# Side-chain replacements in a minibinder against a STAS domain-containing protein

The target is a STAS domain-containing protein.

Target sequence: MAARKAAEATLKLSPVLDLNEASALHGKLMTLRGAPLSVDASEVERIGALCAQVLMAGAKSWEEDGKPFGFARVSDAFDKTMKLIGVDIDHLLPKEMQK

Starting binder sequence: GPMEEIAEILKEIDSLIAEAIAEGVDDFYADLGRALKSWVKSMASKIPDDDIEGLKALIKEARKNFKVIRELYLEAKERKHNN

A model of the two together, with the target as the first chain:
Amino acid sequence: MAARKAAEATLKLSPVLDLNEASALHGKLMTLRGAPLSVDASEVERIGALCAQVLMAGAKSWEEDGKPFGFARVSDAFDKTMKLIGVDIDHLLPKEMQK
Amino acid sequence: GPMEEIAEILKEIDSLIAEAIAEGVDDFYADLGRALKSWVKSMASKIPDDDIEGLKALIKEARKNFKVIRELYLEAKERKHNN
Repeated sequence: MAARKAAEATLKLSPVLDLNEASALHGKLMTLRGAPLSVDASEVERIGALCAQVLMAGAKSWEEDGKPFGFARVSDAFDKTMKLIGVDIDHLLPKEMQK
Repeated sequence: GPMEEIAEILKEIDSLIAEAIAEGVDDFYADLGRALKSWVKSMASKIPDDDIEGLKALIKEARKNFKVIRELYLEAKERKHNN
């Protein structure tokens, strides 16, 4: 049985992720690509559709790379917005937060 | 009308996806295009066909998002060709 050795990266999301923040978020994800990623969305107060789409495209890119991608924490605002726009993030949450 | 404009946006998104795949820049941009397409379809399905102002608001937001995605893709394409 082989043990996997991978340094997990962490990305803490800004409180406001509107249209203007999409480019910076994209750049951060591209820099972190190639390693397991834990995203901290606990401080998010507002997130726009494009930033949500950037995160979901990122999650898919990590999946295609065979690397873990998950949310360590999510704020109520983040969770409510993802549900509103029809994005299912349940499988990306920690087990204790999943239903 | 608004429904024709939504169809037009969806075609523009499909064209971006096809180009991103053909250019081989990074699968991220095709995935981002697919996420935008899915979002537009989802939101449009929640707006009654006679809610003209709601449909116009969706169109405006979709075009803003598409413009940013296209800019990100073009920057990535430029970097691949120049770096």

All structures and binding effects described here are computed, and none has been measured.

## The binder's loop and helical face

What does Asp26Glu, in the loop before the binder's second helix, do?

Prediction: It is strongly disfavored by the calculation relative to the incumbent, the best design so far, which here is the starting sequence. Asp26 forms a salt bridge with the target's Arg33, whereas the glutamate design has no reliable bound structure. Since the charge is unchanged, the extra length may be the problem.

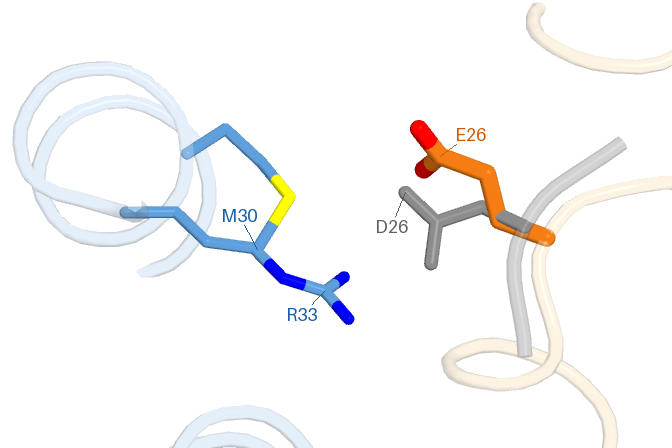
Asp26Glu beside the target's Met30 and Arg33, with the old side chain gray, the new one orange and target residues blue. Here and below, any dashes link polar atoms that lie close in one sampled model; the text goes by what most predictions agree on, which may be fewer bonds.

How does Leu32Ile, in helix 2, fare?

Prediction: It is expected to weaken binding greatly. Leu32 rests against the target's Gln53, Val54 and Ala57, and with isoleucine the binder cannot be placed with confidence. Branching next to the backbone may suit both this surface and the helix less well.

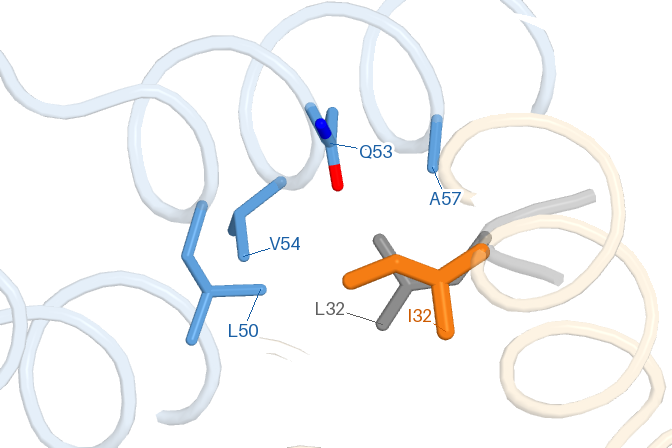
Leu32Ile with the target's Leu50, Gln53, Val54 and Ala57.

What follows from Val68Tyr, in helix 3?

Prediction: This design comes out far behind. Valine makes nonpolar contact with the target's Leu19 and Leu50, while tyrosine yields no dependable model of the complex. A large ring probably overfills the space.

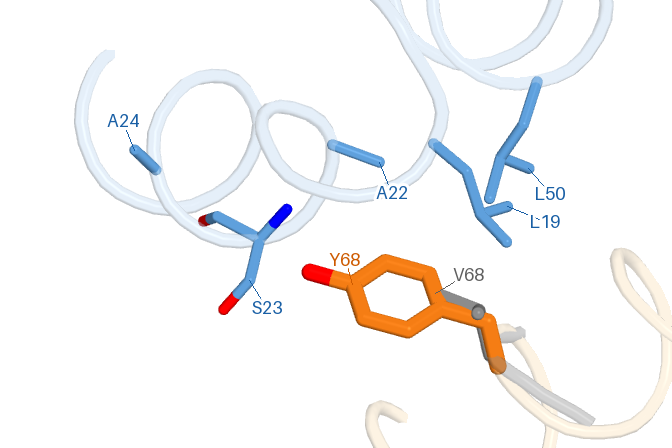
Val68Tyr overlaid on the incumbent's pose, near the target's Leu19, Ala22, Ser23 and Leu50.

And Leu72Thr, a turn further along?

Prediction: The calculation strongly disfavors it. Leu72 lies against the target's Ser23 and His26, and the binding arrangement becomes uncertain with threonine. The shorter, more polar side chain may be unable to cover that surface.

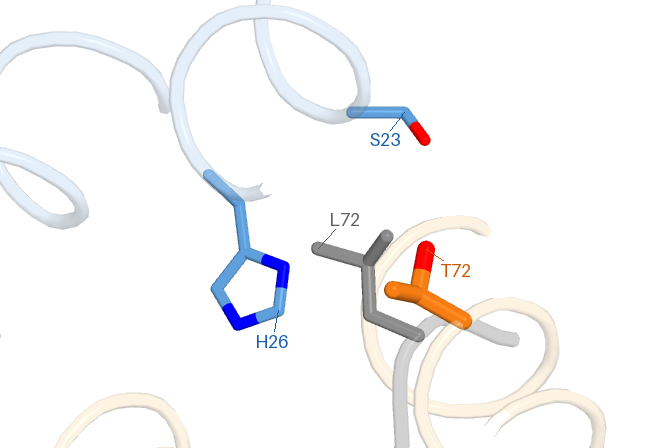
Leu72Thr with the target's Ser23 and His26.

What is the effect of Leu32Gln?

Prediction: It is predicted to destabilize the complex severely. Leucine's contacts with the target's Gln53, Val54 and Ala57 give way to an unreliable model. An amide is plausibly costly to bury against valine and alanine, whose side chains offer no hydrogen bonds.

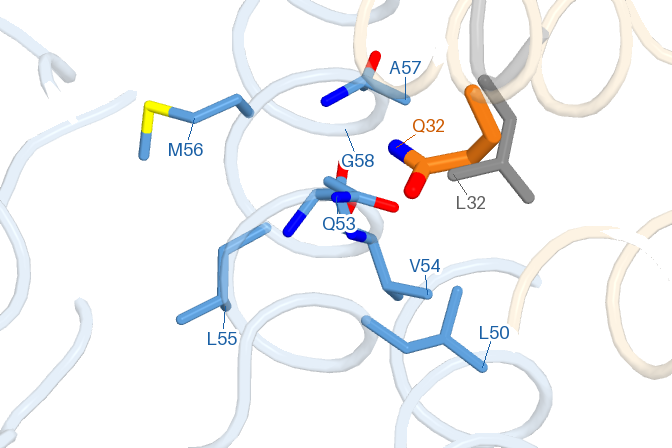
Leu32Gln overlaid on the incumbent's pose, near the target's Gln53, Val54 and Ala57.

## Around the binder's Phe28 and Leu32

How does Phe28Thr, early in helix 2, compare?

Prediction: It falls far behind the incumbent. The phenyl ring spans the target's His26, Met30, Val54, Ala57 and Gly58, and the threonine design finds no convincing placement. Threonine is probably too small for so broad a patch.

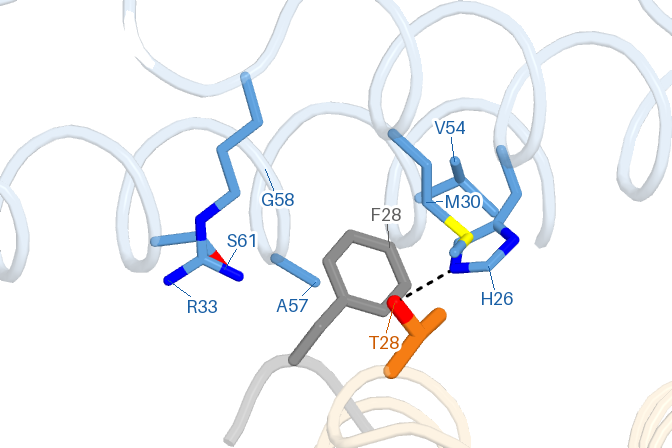
Phe28Thr among the target's His26, Met30, Val54, Ala57 and Gly58.

What about Phe28Ser?

Prediction: Serine is predicted to be very harmful. The binder adopts a different pose, in which the ring's former contacts are gone and Ser28 only grazes the target's Gln53. This suggests that the ring helps set the binder's orientation.

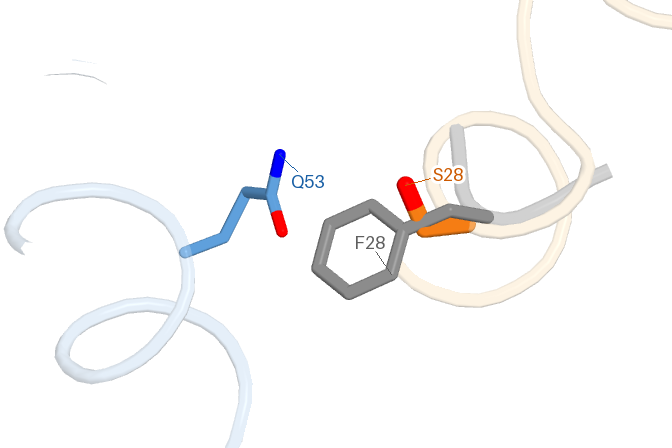
Phe28Ser near the target's Gln53, with the incumbent binder overlaid on the new pose.

Where does Phe28Leu rank?

Prediction: It comes out far behind as well. No trustworthy complex emerges to show whether leucine reaches the ring's partners. Hydrophobicity alone seems insufficient, so the size and flat shape of phenylalanine probably matter.

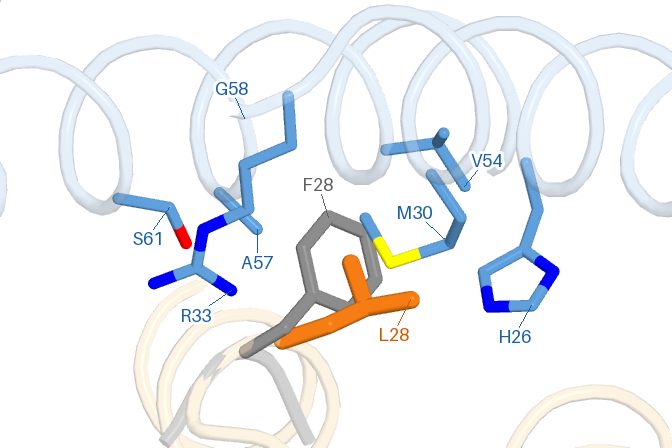
Phe28Leu overlaid on the incumbent's pose, among the target's His26, Met30, Val54 and Ala57.

What happens when Leu32Met is paired with Asn65Leu in helix 3?

Prediction: The pair is expected to weaken binding sharply. In the incumbent, Leu32 meets the target's Gln53, Val54 and Ala57, while Asn65 just brushes its Leu19, Ala49 and Leu50. The new design has no reliable contacts to inspect, and the loss cannot be assigned to either replacement.

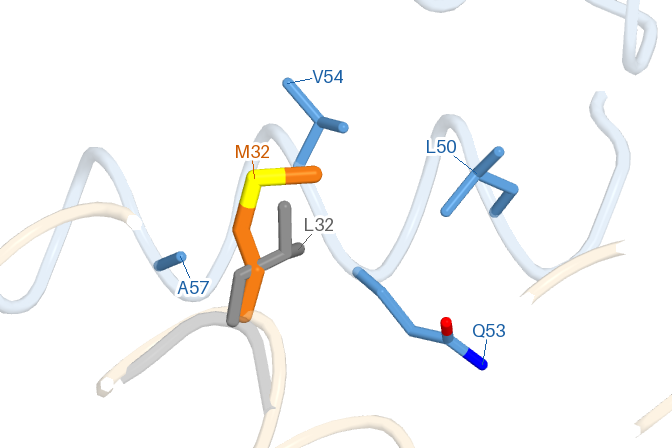
Leu32Met overlaid on the incumbent's pose, near the target's Leu50, Gln53, Val54 and Ala57.

## Charged positions at the interface

What does Asp26Ser do in the binder's loop?

Prediction: The calculation disfavors it. The salt bridge to the target's Arg33 is lost, and serine hardly reaches that residue. Together with the glutamate result, this suggests that the site prefers both aspartate's charge and its length.

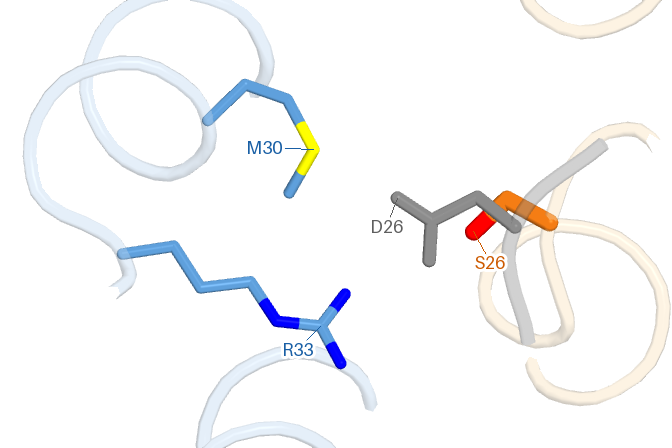
Asp26Ser beside the target's Met30 and Arg33.

How does a charge reversal in helix 3, Lys64Glu, fare?

Prediction: It is predicted to strengthen binding, and this design becomes the incumbent. Lysine and glutamate both lie against the target's Leu19, so the contacts do not explain the gain. A longer-range electrostatic effect is one possibility.

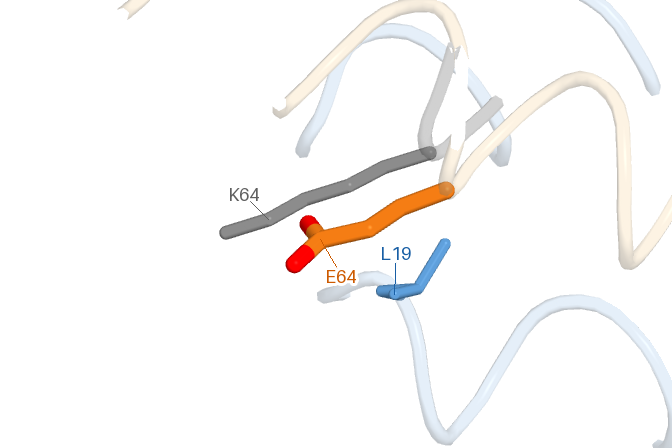
Lys64Glu beside the target's Leu19.

What comes of combining the binder replacements Asp31Ala and Glu64Trp?

Prediction: The design lands far behind the new incumbent. Asp31, in helix 2, touches the target's Ala57 and Lys60 and sits near the like charge of the target's Glu64. The binder's own Glu64 contacts the target's Leu19. With both replaced, the binder has no dependable placement, and either change could be responsible.

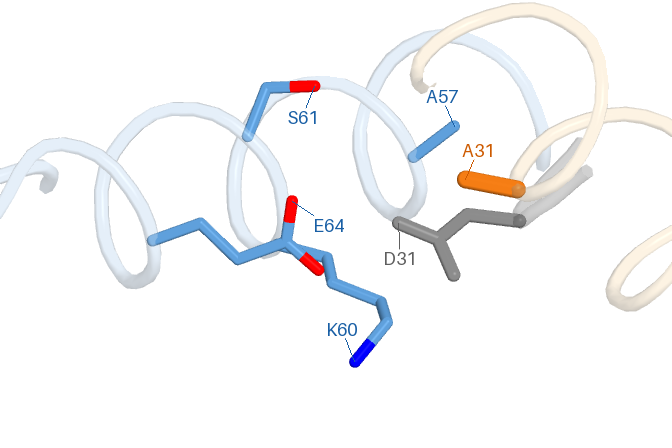
Asp31Ala with the target's Ala57, Lys60, Ser61 and Glu64.

What about Asp31Asn alone?

Prediction: It is favored by the calculation and joins Lys64Glu in the incumbent. Asparagine keeps the contacts with the target's Ala57 and Lys60 and adds hydrogen bonds to its Ser61 and Glu64. A neutral amide of similar size probably turns repulsion between carboxylates into attraction.

Elsewhere, the binder's Met43 now meets the target's Ile85. The binder's Asp27 gains a salt bridge with the target's Arg33, although it also approaches the target's negatively charged Asp65.

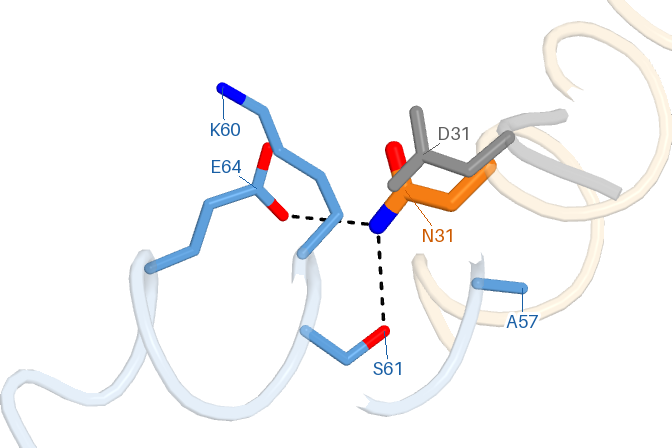
Asp31Asn with the target's Ala57, Lys60, Ser61 and Glu64.

## Polar and nonpolar contacts along helices 2 and 3

What is the effect of Tyr29Ile, in helix 2?

Prediction: It is predicted to be harmful. Tyrosine both leans on the target's His26 and hydrogen-bonds to it, whereas isoleucine scarcely touches it, which likely accounts for the setback. The binder's Phe28 picks up contact with the target's Leu29, but its Met43 leaves the target's Ile85.

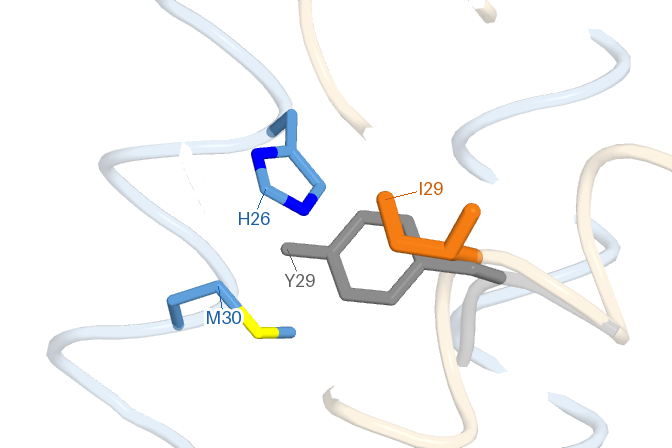
Tyr29Ile beside the target's His26 and Met30.

How does Asn65Leu do by itself?

Prediction: The calculation strongly disfavors it. In this incumbent Asn65 sits against the target's Leu50, and leucine does the same, while the binder's Met43 loses the target's Ile85. These modest differences do not readily explain so large a drop. A nonpolar neighbor is evidently no guarantee that a nonpolar replacement will help.

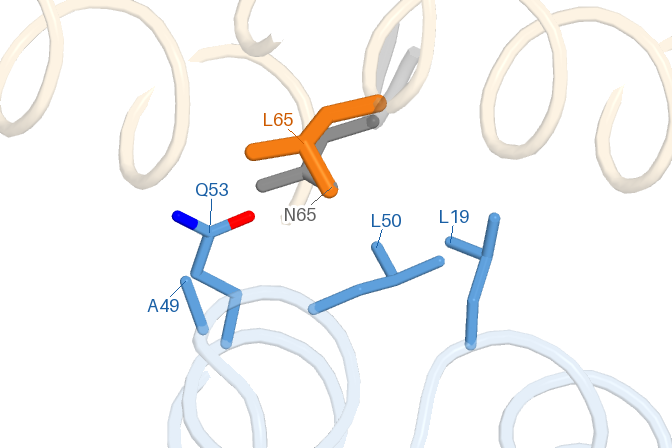
Asn65Leu with the target's Leu19, Ala49, Leu50 and Gln53.

What do Asn31Trp and Lys46Trp, both in helix 2, do together?

Prediction: They are expected to destabilize the complex greatly. Trp31 retains contact with the target's Ala57 and Lys60, and both touches and hydrogen-bonds to its Glu64, but the bond to its Ser61 disappears. Lys46 skims the target's Leu84, Ile85 and Gly86, whereas Trp46 finds no consistent partner. The binder's Met43 also parts from Ile85. The added bulk seems to buy little, though the effects of the two replacements cannot be separated.

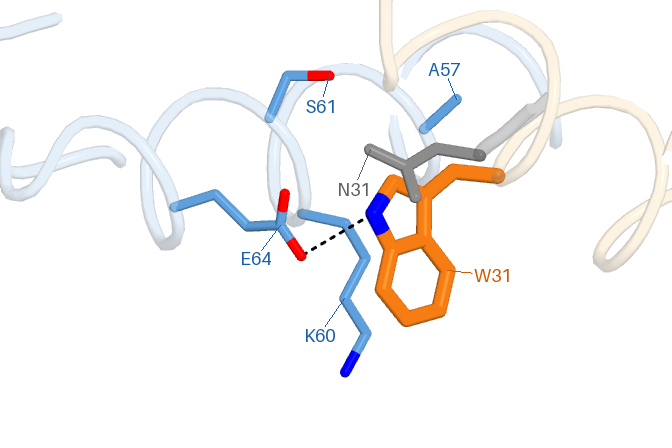
Asn31Trp with the target's Ala57, Lys60, Ser61 and Glu64.

Where does Leu32Tyr with Leu72Asn stand?

Prediction: This design comes out far behind. Tyr32 keeps the target's Gln53 and Val54 but trades Ala57 for Leu50. Asn72 hydrogen-bonds to the target's Ser23 in place of leucine's packing against Ser23 and His26, and the binder's Tyr29 loses its hydrogen bond to that histidine. Both positions appear to prefer leucine, as the single replacements suggest, but their shares of this loss are unknown.

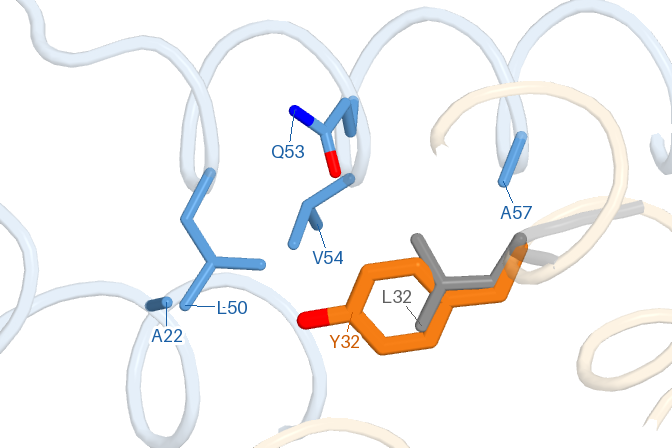
Leu32Tyr with the target's Leu50, Gln53, Val54 and Ala57.

What results from Asp27Pro with Leu36Ala, both in helix 2?

Prediction: The pair is predicted to stabilize the complex, and both replacements pass into the incumbent. Position 27 gives up its salt bridge with the target's Arg33 but no longer holds a negative charge near the target's Glu64 and Asp65. Proline only brushes that Glu64 and the nearby Ser61. Ala36 largely withdraws from the target's Gln53, which the binder's Trp39 now contacts.

Relieved repulsion, proline's suitability for the start of a helix, or extra room for Trp39 could each contribute. Neither replacement is tested alone.

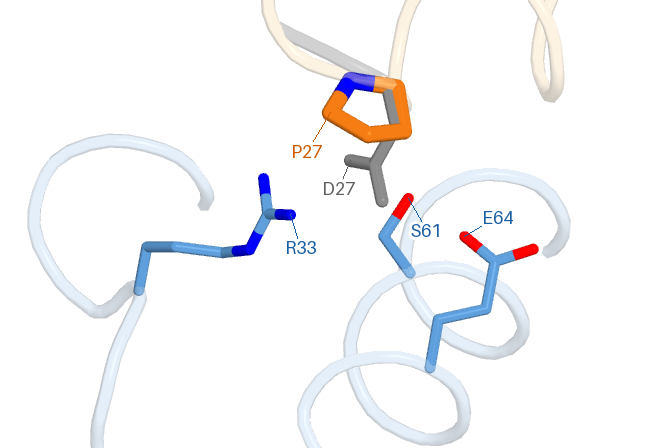
Asp27Pro with the target's Arg33, Ser61 and Glu64.

How does Phe28Glu with Tyr29Val compare?

Prediction: It is strongly disfavored, and the incumbent stays. Phe28 covers the target's His26, Met30, Ala57, Gly58 and Ser61, and Tyr29 hydrogen-bonds to His26. Without these rings, no credible bound arrangement emerges. Lost packing and a charge facing a largely nonpolar patch are plausible causes.

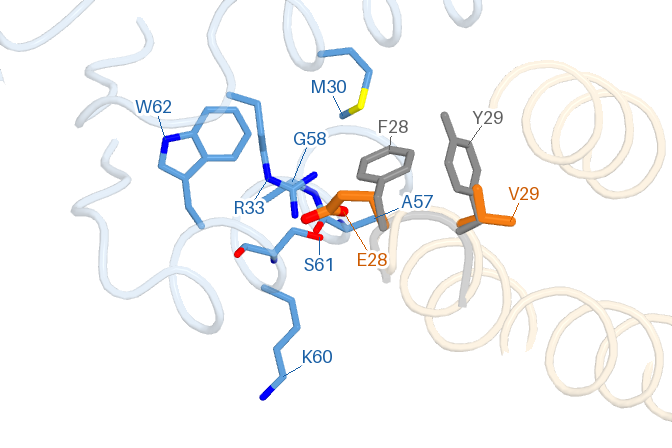
Phe28Glu and Tyr29Val overlaid on the incumbent's pose, near the target's Met30, Ala57, Gly58 and Ser61.

## The interface as a whole

The best design carries Asp27Pro, Asp31Asn, Leu36Ala and Lys64Glu. It comes out far ahead of the start in the prediction, and its interface is modelled with confidence.

Its sequence: GPMEEIAEILKEIDSLIAEAIAEGVDPFYANLGRAAKSWVKSMASKIPDDDIEGLKALIKEARENFKVIRELYLEAKERKHNN

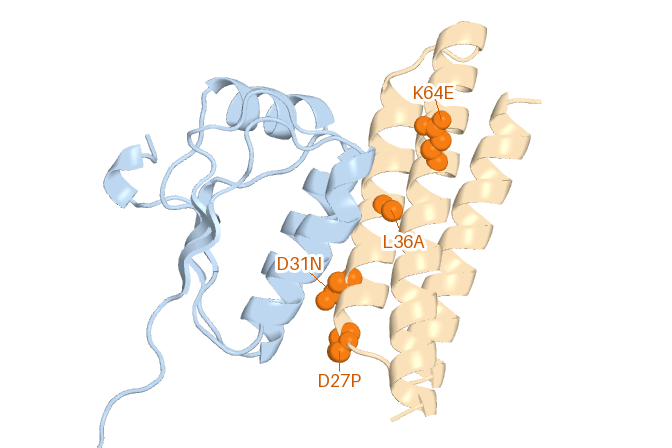
The whole final complex, with the target pale blue, the binder pale orange and side chains that differ from the start as orange spheres.

The predictions favor a closely fitted, mostly nonpolar center. On helix 2, this means a broad aromatic ring at position 28 for the target's His26, Met30, Ala57 and Gly58, and leucine at 32 for its Gln53, Val54 and Ala57. On helix 3, it means a compact valine at 68 against the target's Leu19 and Leu50, and leucine at 72 against its Ser23 and His26.

Around that center, the calculation prefers specific polar partners: aspartate at 26 for the target's Arg33, tyrosine at 29 for its His26, and asparagine at 31 for its Ser61 and Glu64. The binder's Glu64, Asn65 and the Pro27 and Ala36 pair are also favored, for less certain reasons. Its Ala35, Trp39 and Ile69 contact the target, and its Lys46 hydrogen-bonds to the backbone of the target's Leu84, but no design isolates their contributions.

The predictions argue against giving up the rings at binder positions 28 and 29, reshaping Leu32, putting a large ring at 68, or making 72 short and polar. They also suggest keeping acidic side chains away from the target's Glu64 and Asp65.